The target is a STAS domain-containing protein from Nitrincola.

Target sequence: MSKAEAGIQVIPVAGDLLFSTVVEKRAALLSQIKQFQGPCQLDFSAVGRVDSSALSLWFCCERLALAKGIELTAINTPEDLLAIARLVGVEENLH

Starting minibinder sequence: SALREALRYRVIFIEILLDFEENKEKGYSPDDLEDHLLAVYEEAMENPNEEVRERVRKYYEAVLREIEARRQ

The predicted pose of the binder on its target:
Amino acid sequence: MSKAEAGIQVIPVAGDLLFSTVVEKRAALLSQIKQFQGPCQLDFSAVGRVDSSALSLWFCCERLALAKGIELTAINTPEDLLAIARLVGVEENLH
Amino acid sequence: SALREALRYRVIFIEILLDFEENKEKGYSPDDLEDHLLAVYEEAMENPNEEVRERVRKYYEAVLREIEARRQ
Repeated sequence: MSKAEAGIQVIPVAGDLLFSTVVEKRAALLSQIKQFQGPCQLDFSAVGRVDSSALSLWFCCERLALAKGIELTAINTPEDLLAIARLVGVEENLH
Repeated sequence: SALREALRYRVIFIEILLDFEENKEKGYSPDDLEDHLLAVYEEAMENPNEEVRERVRKYYEAVLREIEARRQ
């Protein structure tokens, strides 16, 4: 058991989160989440354009985190993503 | 609204696409994922609102095309 001062791992998300980009974005994010055993934060501060694909990506990441037993949260969520989440009724799922 | 309902299906369809990529390396059958996609699509086609059906059909077709392109 590591006594590591394992703080929350901040994983940056950058660029556009659209249907055309989401498969590649997923591969990179899941790879990073798989490497860590403690809480992770997805930092959306550098994200550009989004559509509903961004929600699908979030849920896939959330599902991986749940399977690993780690906490996953979102910080700096773009207003456009929050608006899409609100429209479809899942805003509370984006912490 | 019709946009809200249709977007909920789009989120599900794209999750299925993303699950396909995760499971492809593990030998999970792509046919099972396409069957799931079809089942959700067929549920959406029961919606009485034509705008919902039209939007969902376009989303379904786009995701199915992407899955087929990545089947290898």

Every structure and every verdict on binding below comes from computation, and none from experiment.

The first trial made the change E22I in the starting design, which served as the reference, the best design so far. Interaction with the target was predicted to be disfavoured. On the binder's first helix, E22 had formed salt bridges with the target's R26 and K34. Isoleucine lay against the target's R26 and L30 instead, but this nonpolar contact apparently did not repay the lost charge pairing.

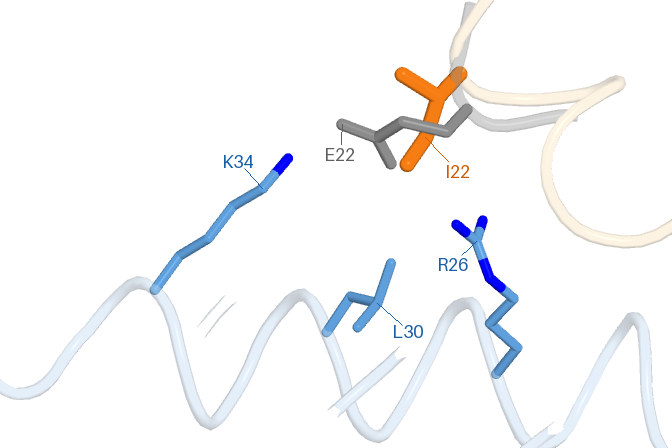
Close-up of E22I with the target's R26, L30 and K34, showing the old side chain in grey, the new one in orange and target residues in blue. In every panel, a dashed line is a polar contact in that particular model; only those that persist from model to model count as bonds in the text.

In trial 2, grafting I14F onto the reference greatly loosened its predicted grip. I14, also on the first helix, had rested against the target's F19, S53 and S56. With phenylalanine there, the binder could not be placed reliably, so there were no new contacts to read. A rigid aromatic ring may simply be too large for a spot so close to the target's surface.

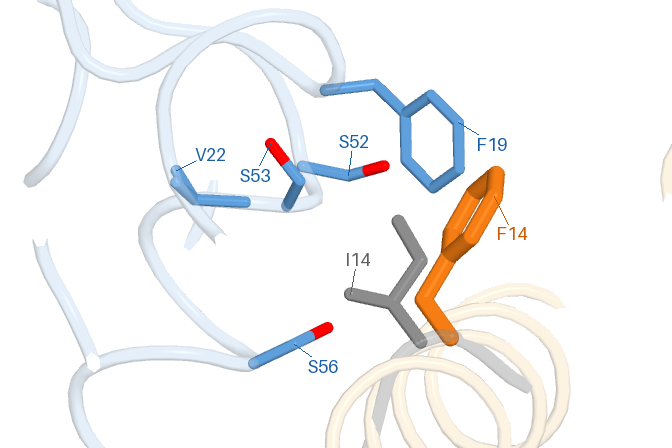
Close-up of I14F with the target's F19, V22, S52, S53 and S56.

Trial 3 assessed R70P, whose computed binding was far weaker than that of the reference. Near the end of the binder's third helix, R70 had leaned on the target's V23 and formed a salt bridge with its E24. The variant had no dependable docked position. Proline lacks both the reach and the charge of arginine, and it can also disturb a helix.

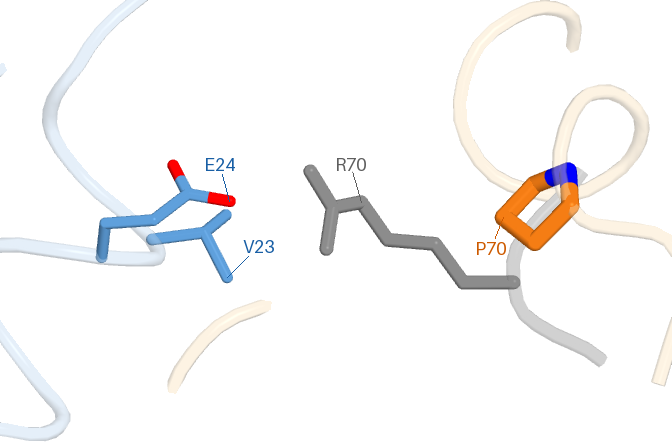
R70P laid onto the earlier design's pose, with the target's V23 and E24.

Under the paired changes L18F and R70N in trial 4, interaction was predicted to be strongly disfavoured. The binder's L18 had nestled among the target's V22, V23, R26, S56 and C60, with a backbone hydrogen bond to R26. Phenylalanine might crowd that pocket, while asparagine could not replace the charge of R70. The modelled arrangement was uncertain, and neither change could be blamed separately.

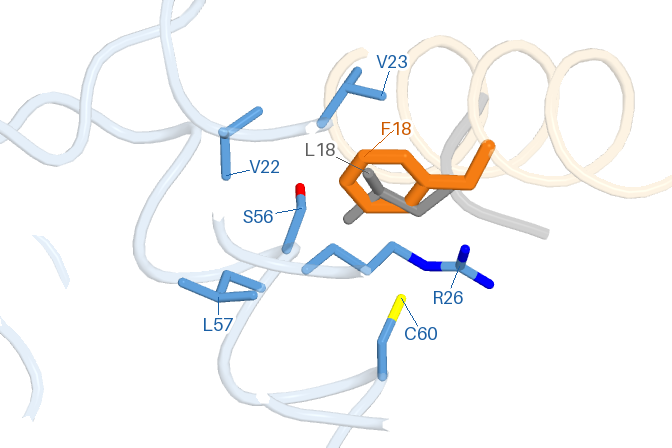
Close-up of L18F with the target's V22, V23, R26, S56, L57 and C60.

Trial 5 put R70V into the reference, and its predicted hold on the target became much looser. No trustworthy complex emerged. Valine is nonpolar, like the target's V23, but it is short and cannot pair with the target's E24. Since this change did not involve proline, helix disruption by that residue seemed an incomplete explanation for trial 3; the arginine itself probably mattered.

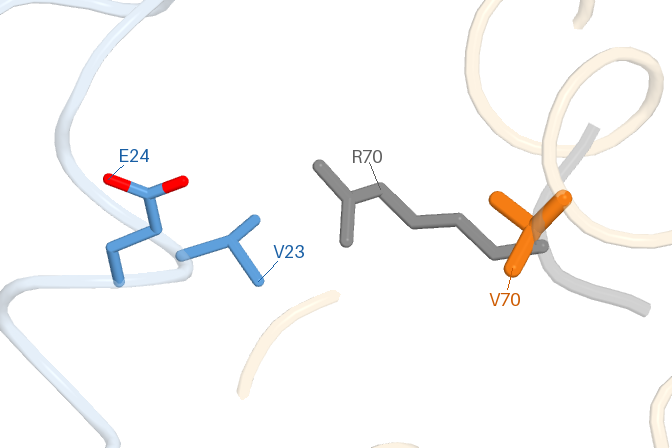
Close-up of R70V with the target's V23 and E24.

The L7Y variant was examined in trial 6, and its predicted binding fell far below the reference's. Early in the first helix, the binder's L7 had packed against the target's L87 and V88, a natural match of aliphatic side chains. Tyrosine left the docking unresolved. Its larger ring and polar hydroxyl plausibly fitted this greasy patch poorly.

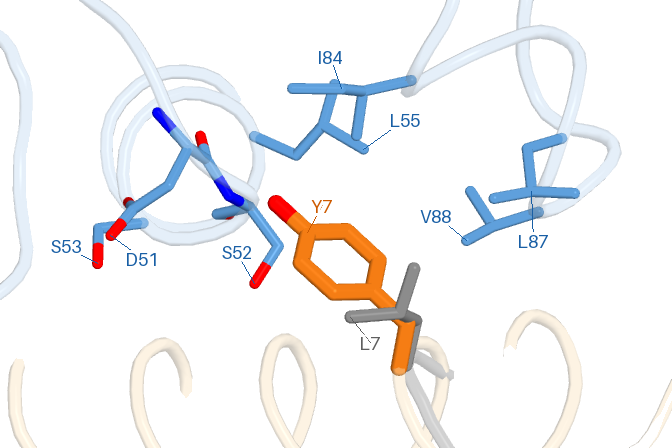
L7Y laid onto the earlier design's pose, with target residues including S52, L55, L87 and V88.

With E22Q in trial 7, the computed interaction was heavily disfavoured, and the binder found no convincing placement. Glutamine keeps nearly the shape of glutamate while removing its charge, so the result suggested that charge was what the target's R26 and K34 rewarded. The contacts did not explain why this conservative change fared worse than isoleucine.

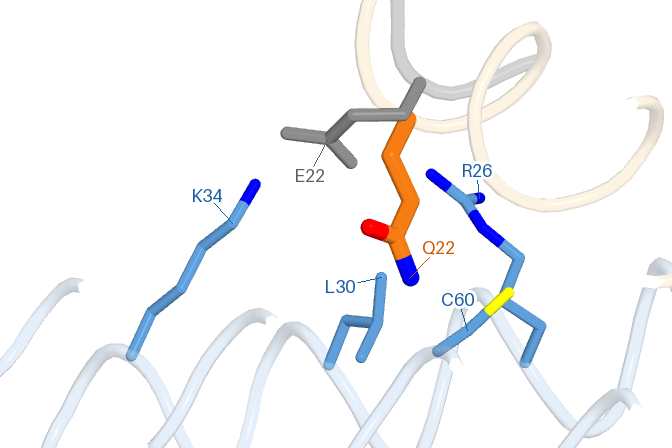
E22Q laid onto the earlier design's pose, with the target's R26, L30, K34 and C60.

Trial 8 introduced R4K and V11A together, sharply weakening the predicted grip. The binder's R4 had lain against the target's L87 and hydrogen-bonded to its backbone. The binder's V11 had packed on the target's L55, S56 and F59, with a backbone hydrogen bond to S56. Lysine offers fewer hydrogen-bonding options than arginine, and alanine could leave a cavity. With the complex poorly defined, either or both might have been responsible.

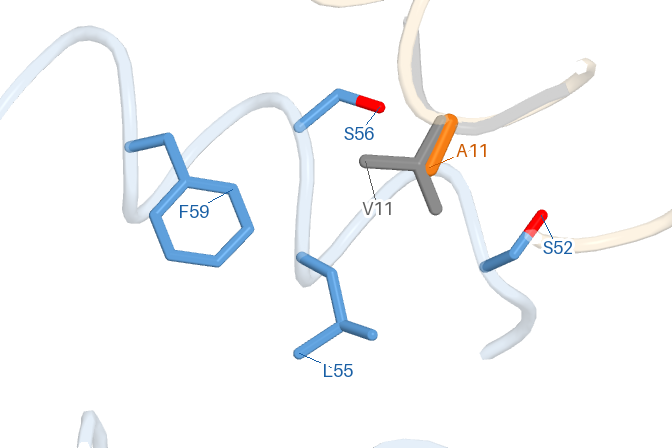
V11A laid onto the earlier design's pose, with the target's S52, L55, S56 and F59.

Trial 9 tested R10N with E21K, and binding was predicted to be much weaker than for the reference. The binder's R10 had made a salt bridge with the target's D51 and a hydrogen bond to its S52, while the binder's E21 touched the target's V23. Asparagine removed the charge facing D51, and lysine brought positive charge near the target's R26. Both were plausible costs, but the modelled position was too doubtful to separate them.

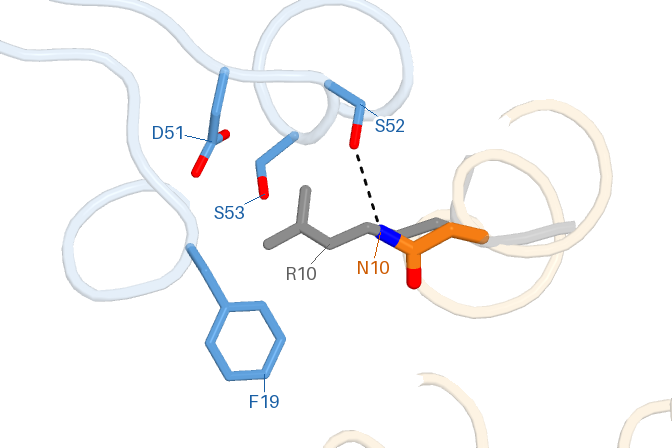
Close-up of R10N with the target's F19, D51, S52 and S53.

Under L18A and E21L in trial 10, the modelled interaction was again strongly disfavoured, with no settled binding geometry. Alanine would leave much of the target's pocket around V22, V23 and C60 empty. Leucine at binder position 21 might have suited the target's V23, but any benefit was hidden. Together with trial 4, this hinted that position 18 needed a leucine-sized residue, although neither trial changed it alone.

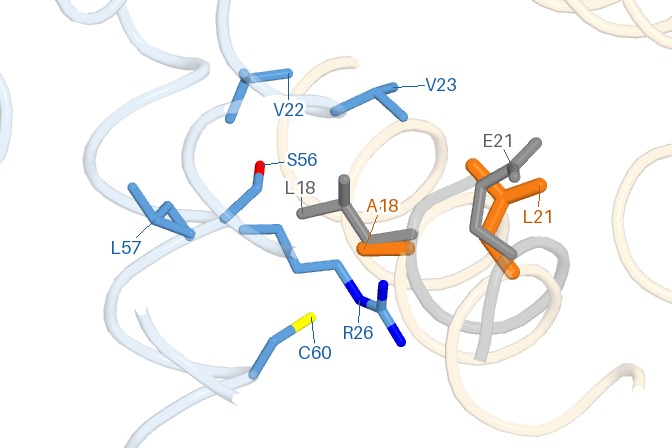
L18A and E21L laid onto the earlier design's pose, with the target's V22, V23, R26, S56, L57 and C60.

Adding R8F and R10E in trial 11 loosened the predicted grip severely. The binder's R8 had rested on the target's V88 and donated a hydrogen bond to its backbone, which a phenylalanine side chain cannot do. Glutamate at binder position 10 would face the like charge of the target's D51. The variant could not be docked with any certainty, and the cost of each change remained unknown.

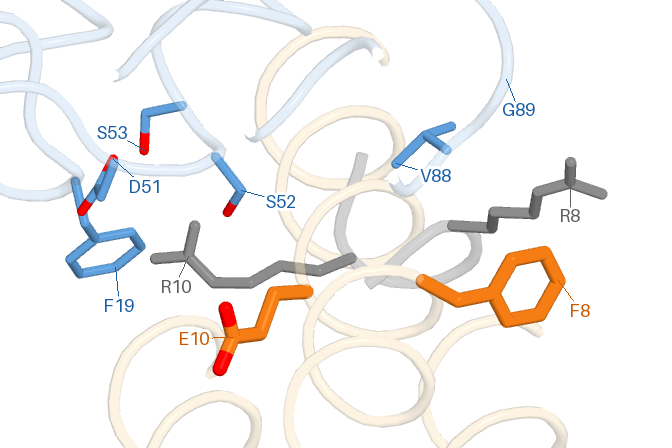
Close-up of R10E and R8F with target residues including D51, S52, V88 and G89.

Trial 12 concerned E22Y, whose predicted binding was weaker than the reference's. Tyrosine reached the target's L30 but gave up the salt bridges to its R26 and K34. Aliphatic, neutral polar and aromatic replacements had now all lost to glutamate, which pointed to a preference for negative charge beside these basic target residues.

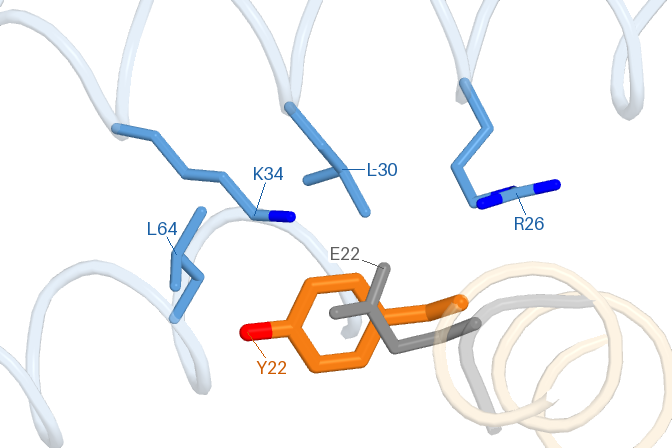
Close-up of E22Y with the target's R26, L30, K34 and L64.

Under the E15L variant of trial 13, interaction with the target was predicted to be favoured. The binder's E15 had lain against the target's S56 and F59 without forming a salt bridge. Leucine kept those contacts and also reached the target's C60. The likely gain came from covering a largely nonpolar patch without the cost of stripping water from an unpaired charge. This variant became the reference.

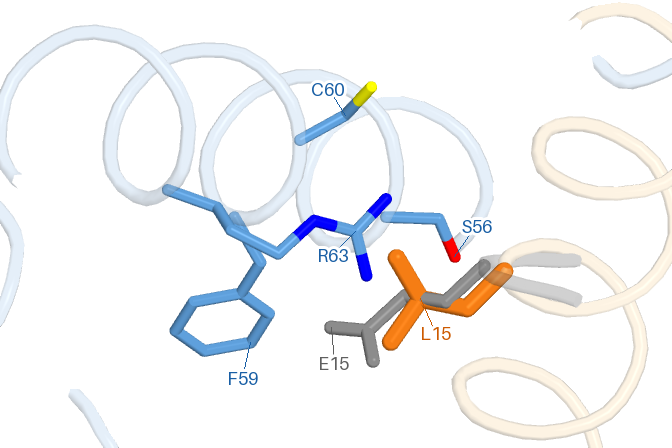
Close-up of E15L with the target's S56, F59, C60 and R63.

In trial 14, grafting N49S and R70L onto the new reference greatly reduced its predicted grip and left its placement unclear. The binder's N49 sat in a loop with no persistent target contact. Its R70 lay against the target's V23, though the salt bridge to E24 was not evident in this reference. Earlier trials cast suspicion on losing the arginine, but an effect of the loop change could not be excluded.

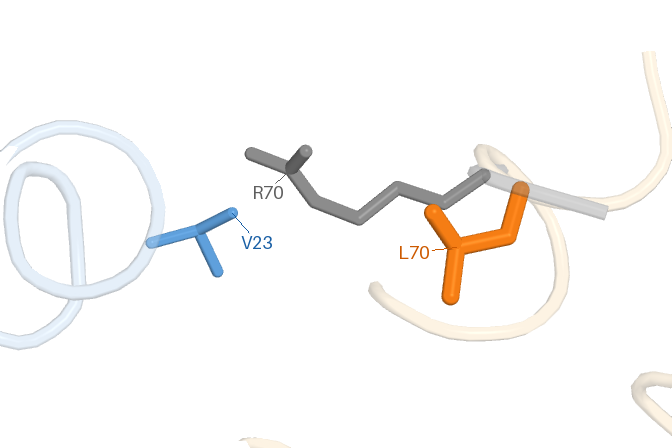
R70L laid onto the earlier design's pose, with the target's V23.

Trial 15 combined I14T and I67M, and the computed binding was stronger than that of the reference. The binder's I14 had touched the target's F19, V22, S53 and S56; threonine kept only the serines. Position 67, on the binder's third helix, made no lasting target contact before or after, and the hydrogen bond from the binder's R10 to the target's S52 disappeared. These losses did not explain the gain. A small polar residue might suit the serines, or methionine might adjust the binder's own packing, but neither was tested alone. Both changes were carried forward in the new reference.

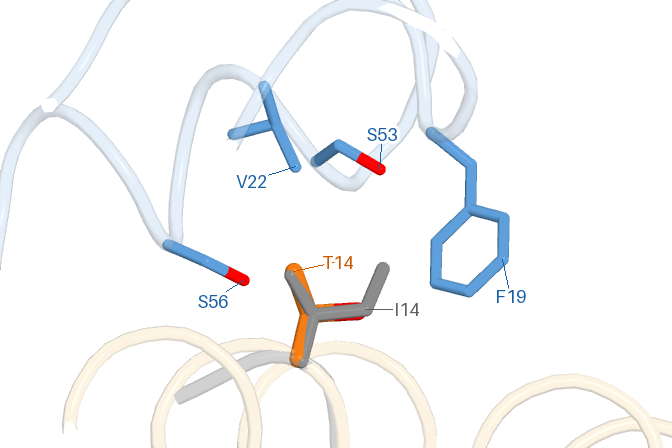
Close-up of I14T with the target's F19, V22, S53 and S56.

With R70L alone in trial 16, the predicted interaction was disfavoured. In this reference, the binder's R70 both packed on the target's V23 and paired with its E24. Leucine only grazed V23 and lost the salt bridge, while the binder's E66 lost contact with the target's F19. The long arginine therefore seemed to help hold the third helix against the target.

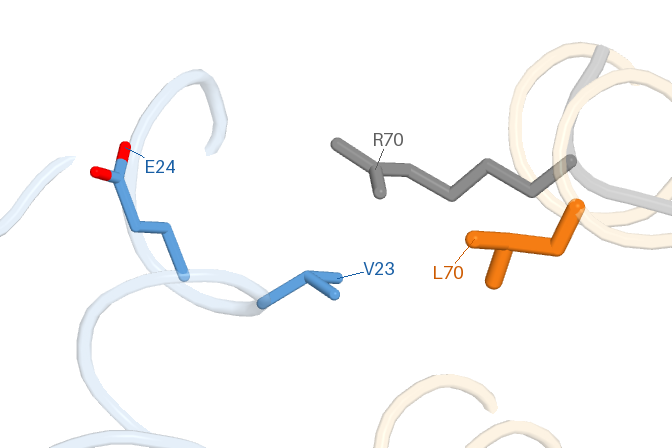
Close-up of R70L with the target's V23 and E24.

Trial 17 added A2V and Y9L, leaving the predicted grip about the same. Neither of these positions on the binder's first helix touched the target consistently, before or after. The binder's L7 picked up contacts with the target's S52 and V88, but without a clear overall benefit, so the reference was kept.

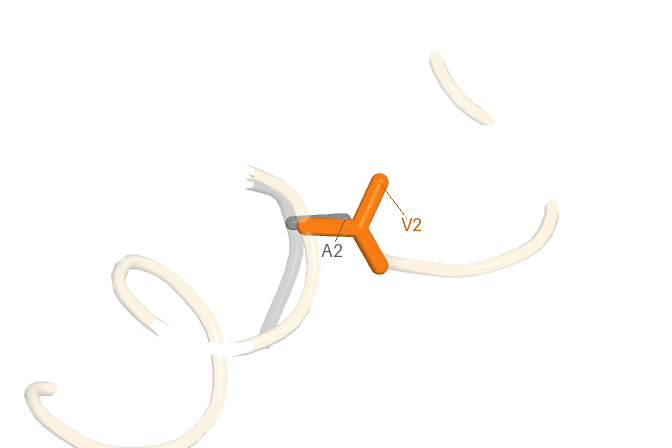
Close-up of A2V, with no target residue near enough to be drawn.

The H36A and L64A variant of trial 18 was predicted to bind far more weakly than the reference, and no credible complex was obtained. H36 on the binder's second helix and L64 on its third had no regular contact with the target, so the interface offered no direct explanation. Trimming both to alanine may have undermined the packing that holds the binder's helices in place.

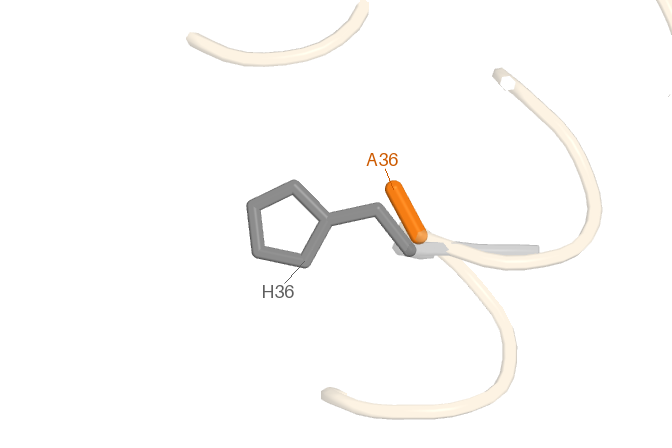
H36A laid onto the earlier design's pose, with no target residue near enough to be drawn.

Under L15M and R70V in trial 19, the computed interaction was strongly disfavoured. Methionine kept leucine's contacts with the target's S56, F59 and C60, and the binder's L18 regained a backbone hydrogen bond to the target's R26. Valine, however, lost hold of the target's V23 and E24. R70V was the likelier cause, having been very costly alone in trial 5, although L15M was never isolated.

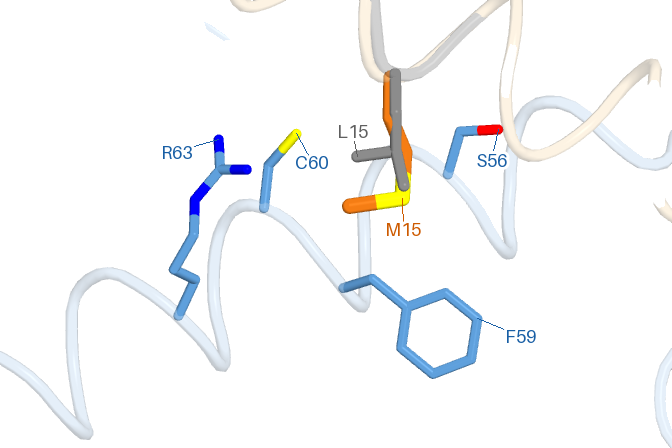
Close-up of L15M with the target's S56, F59, C60 and R63.

The best design overall was the one from trial 15, carrying I14T, E15L and I67M. Its predicted binding was far better than that of the starting design, and its interface was modelled with confidence.

Final sequence: SALREALRYRVIFTLILLDFEENKEKGYSPDDLEDHLLAVYEEAMENPNEEVRERVRKYYEAVLREMEARRQ

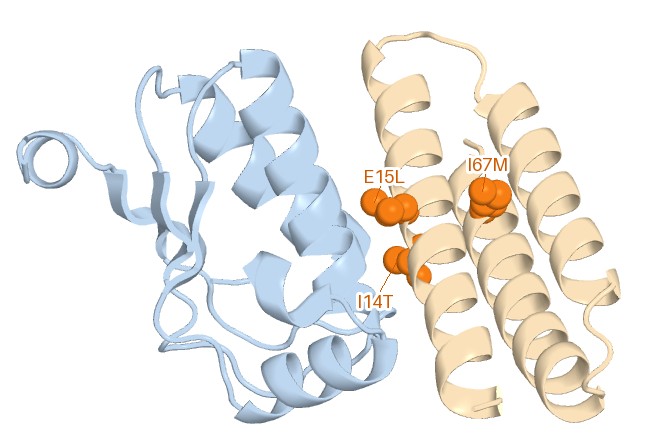
The whole final complex, with the target in pale blue, the binder in pale orange and the side chains that differ from the start as orange spheres.

For this target, the predictions favour a binder whose first helix lays moderately sized nonpolar side chains along the surface. Binder L7 meets the target's L87, V11 meets L55 and F59, L15 covers F59 and C60, and L18 fills the pocket around V22, V23 and C60. Leucine over glutamate at position 15 is the best-isolated gain. Position 14, facing the target's S53 and S56, accepts threonine, though its benefit is entangled with that of M67. Binder L3 on the target's L87, and L17, V63 and E66 on its F19, complete the packing but were never varied.

Around this core, the predictions favour complementary charges. The clearest cases are glutamate at binder position 22 for the target's R26, and arginine at 70 for its V23 and E24. Binder R10 pairs with the target's D51, while R4 and R8 hydrogen-bond to the target's backbone at L87 and V88; all were changed only in pairs, so the case for them is less direct. The untested binder residues D19 and E25 pair with the target's R63 and R26, respectively.

The predictions argue against aromatic rings at binder positions 7 and 14, an unpaired charge at 15, and neutral replacements at 22 or 70. More tentatively, they discourage resizing L18, shrinking V11, or trimming residues such as H36 and L64 that may support the binder's fold from outside the interface.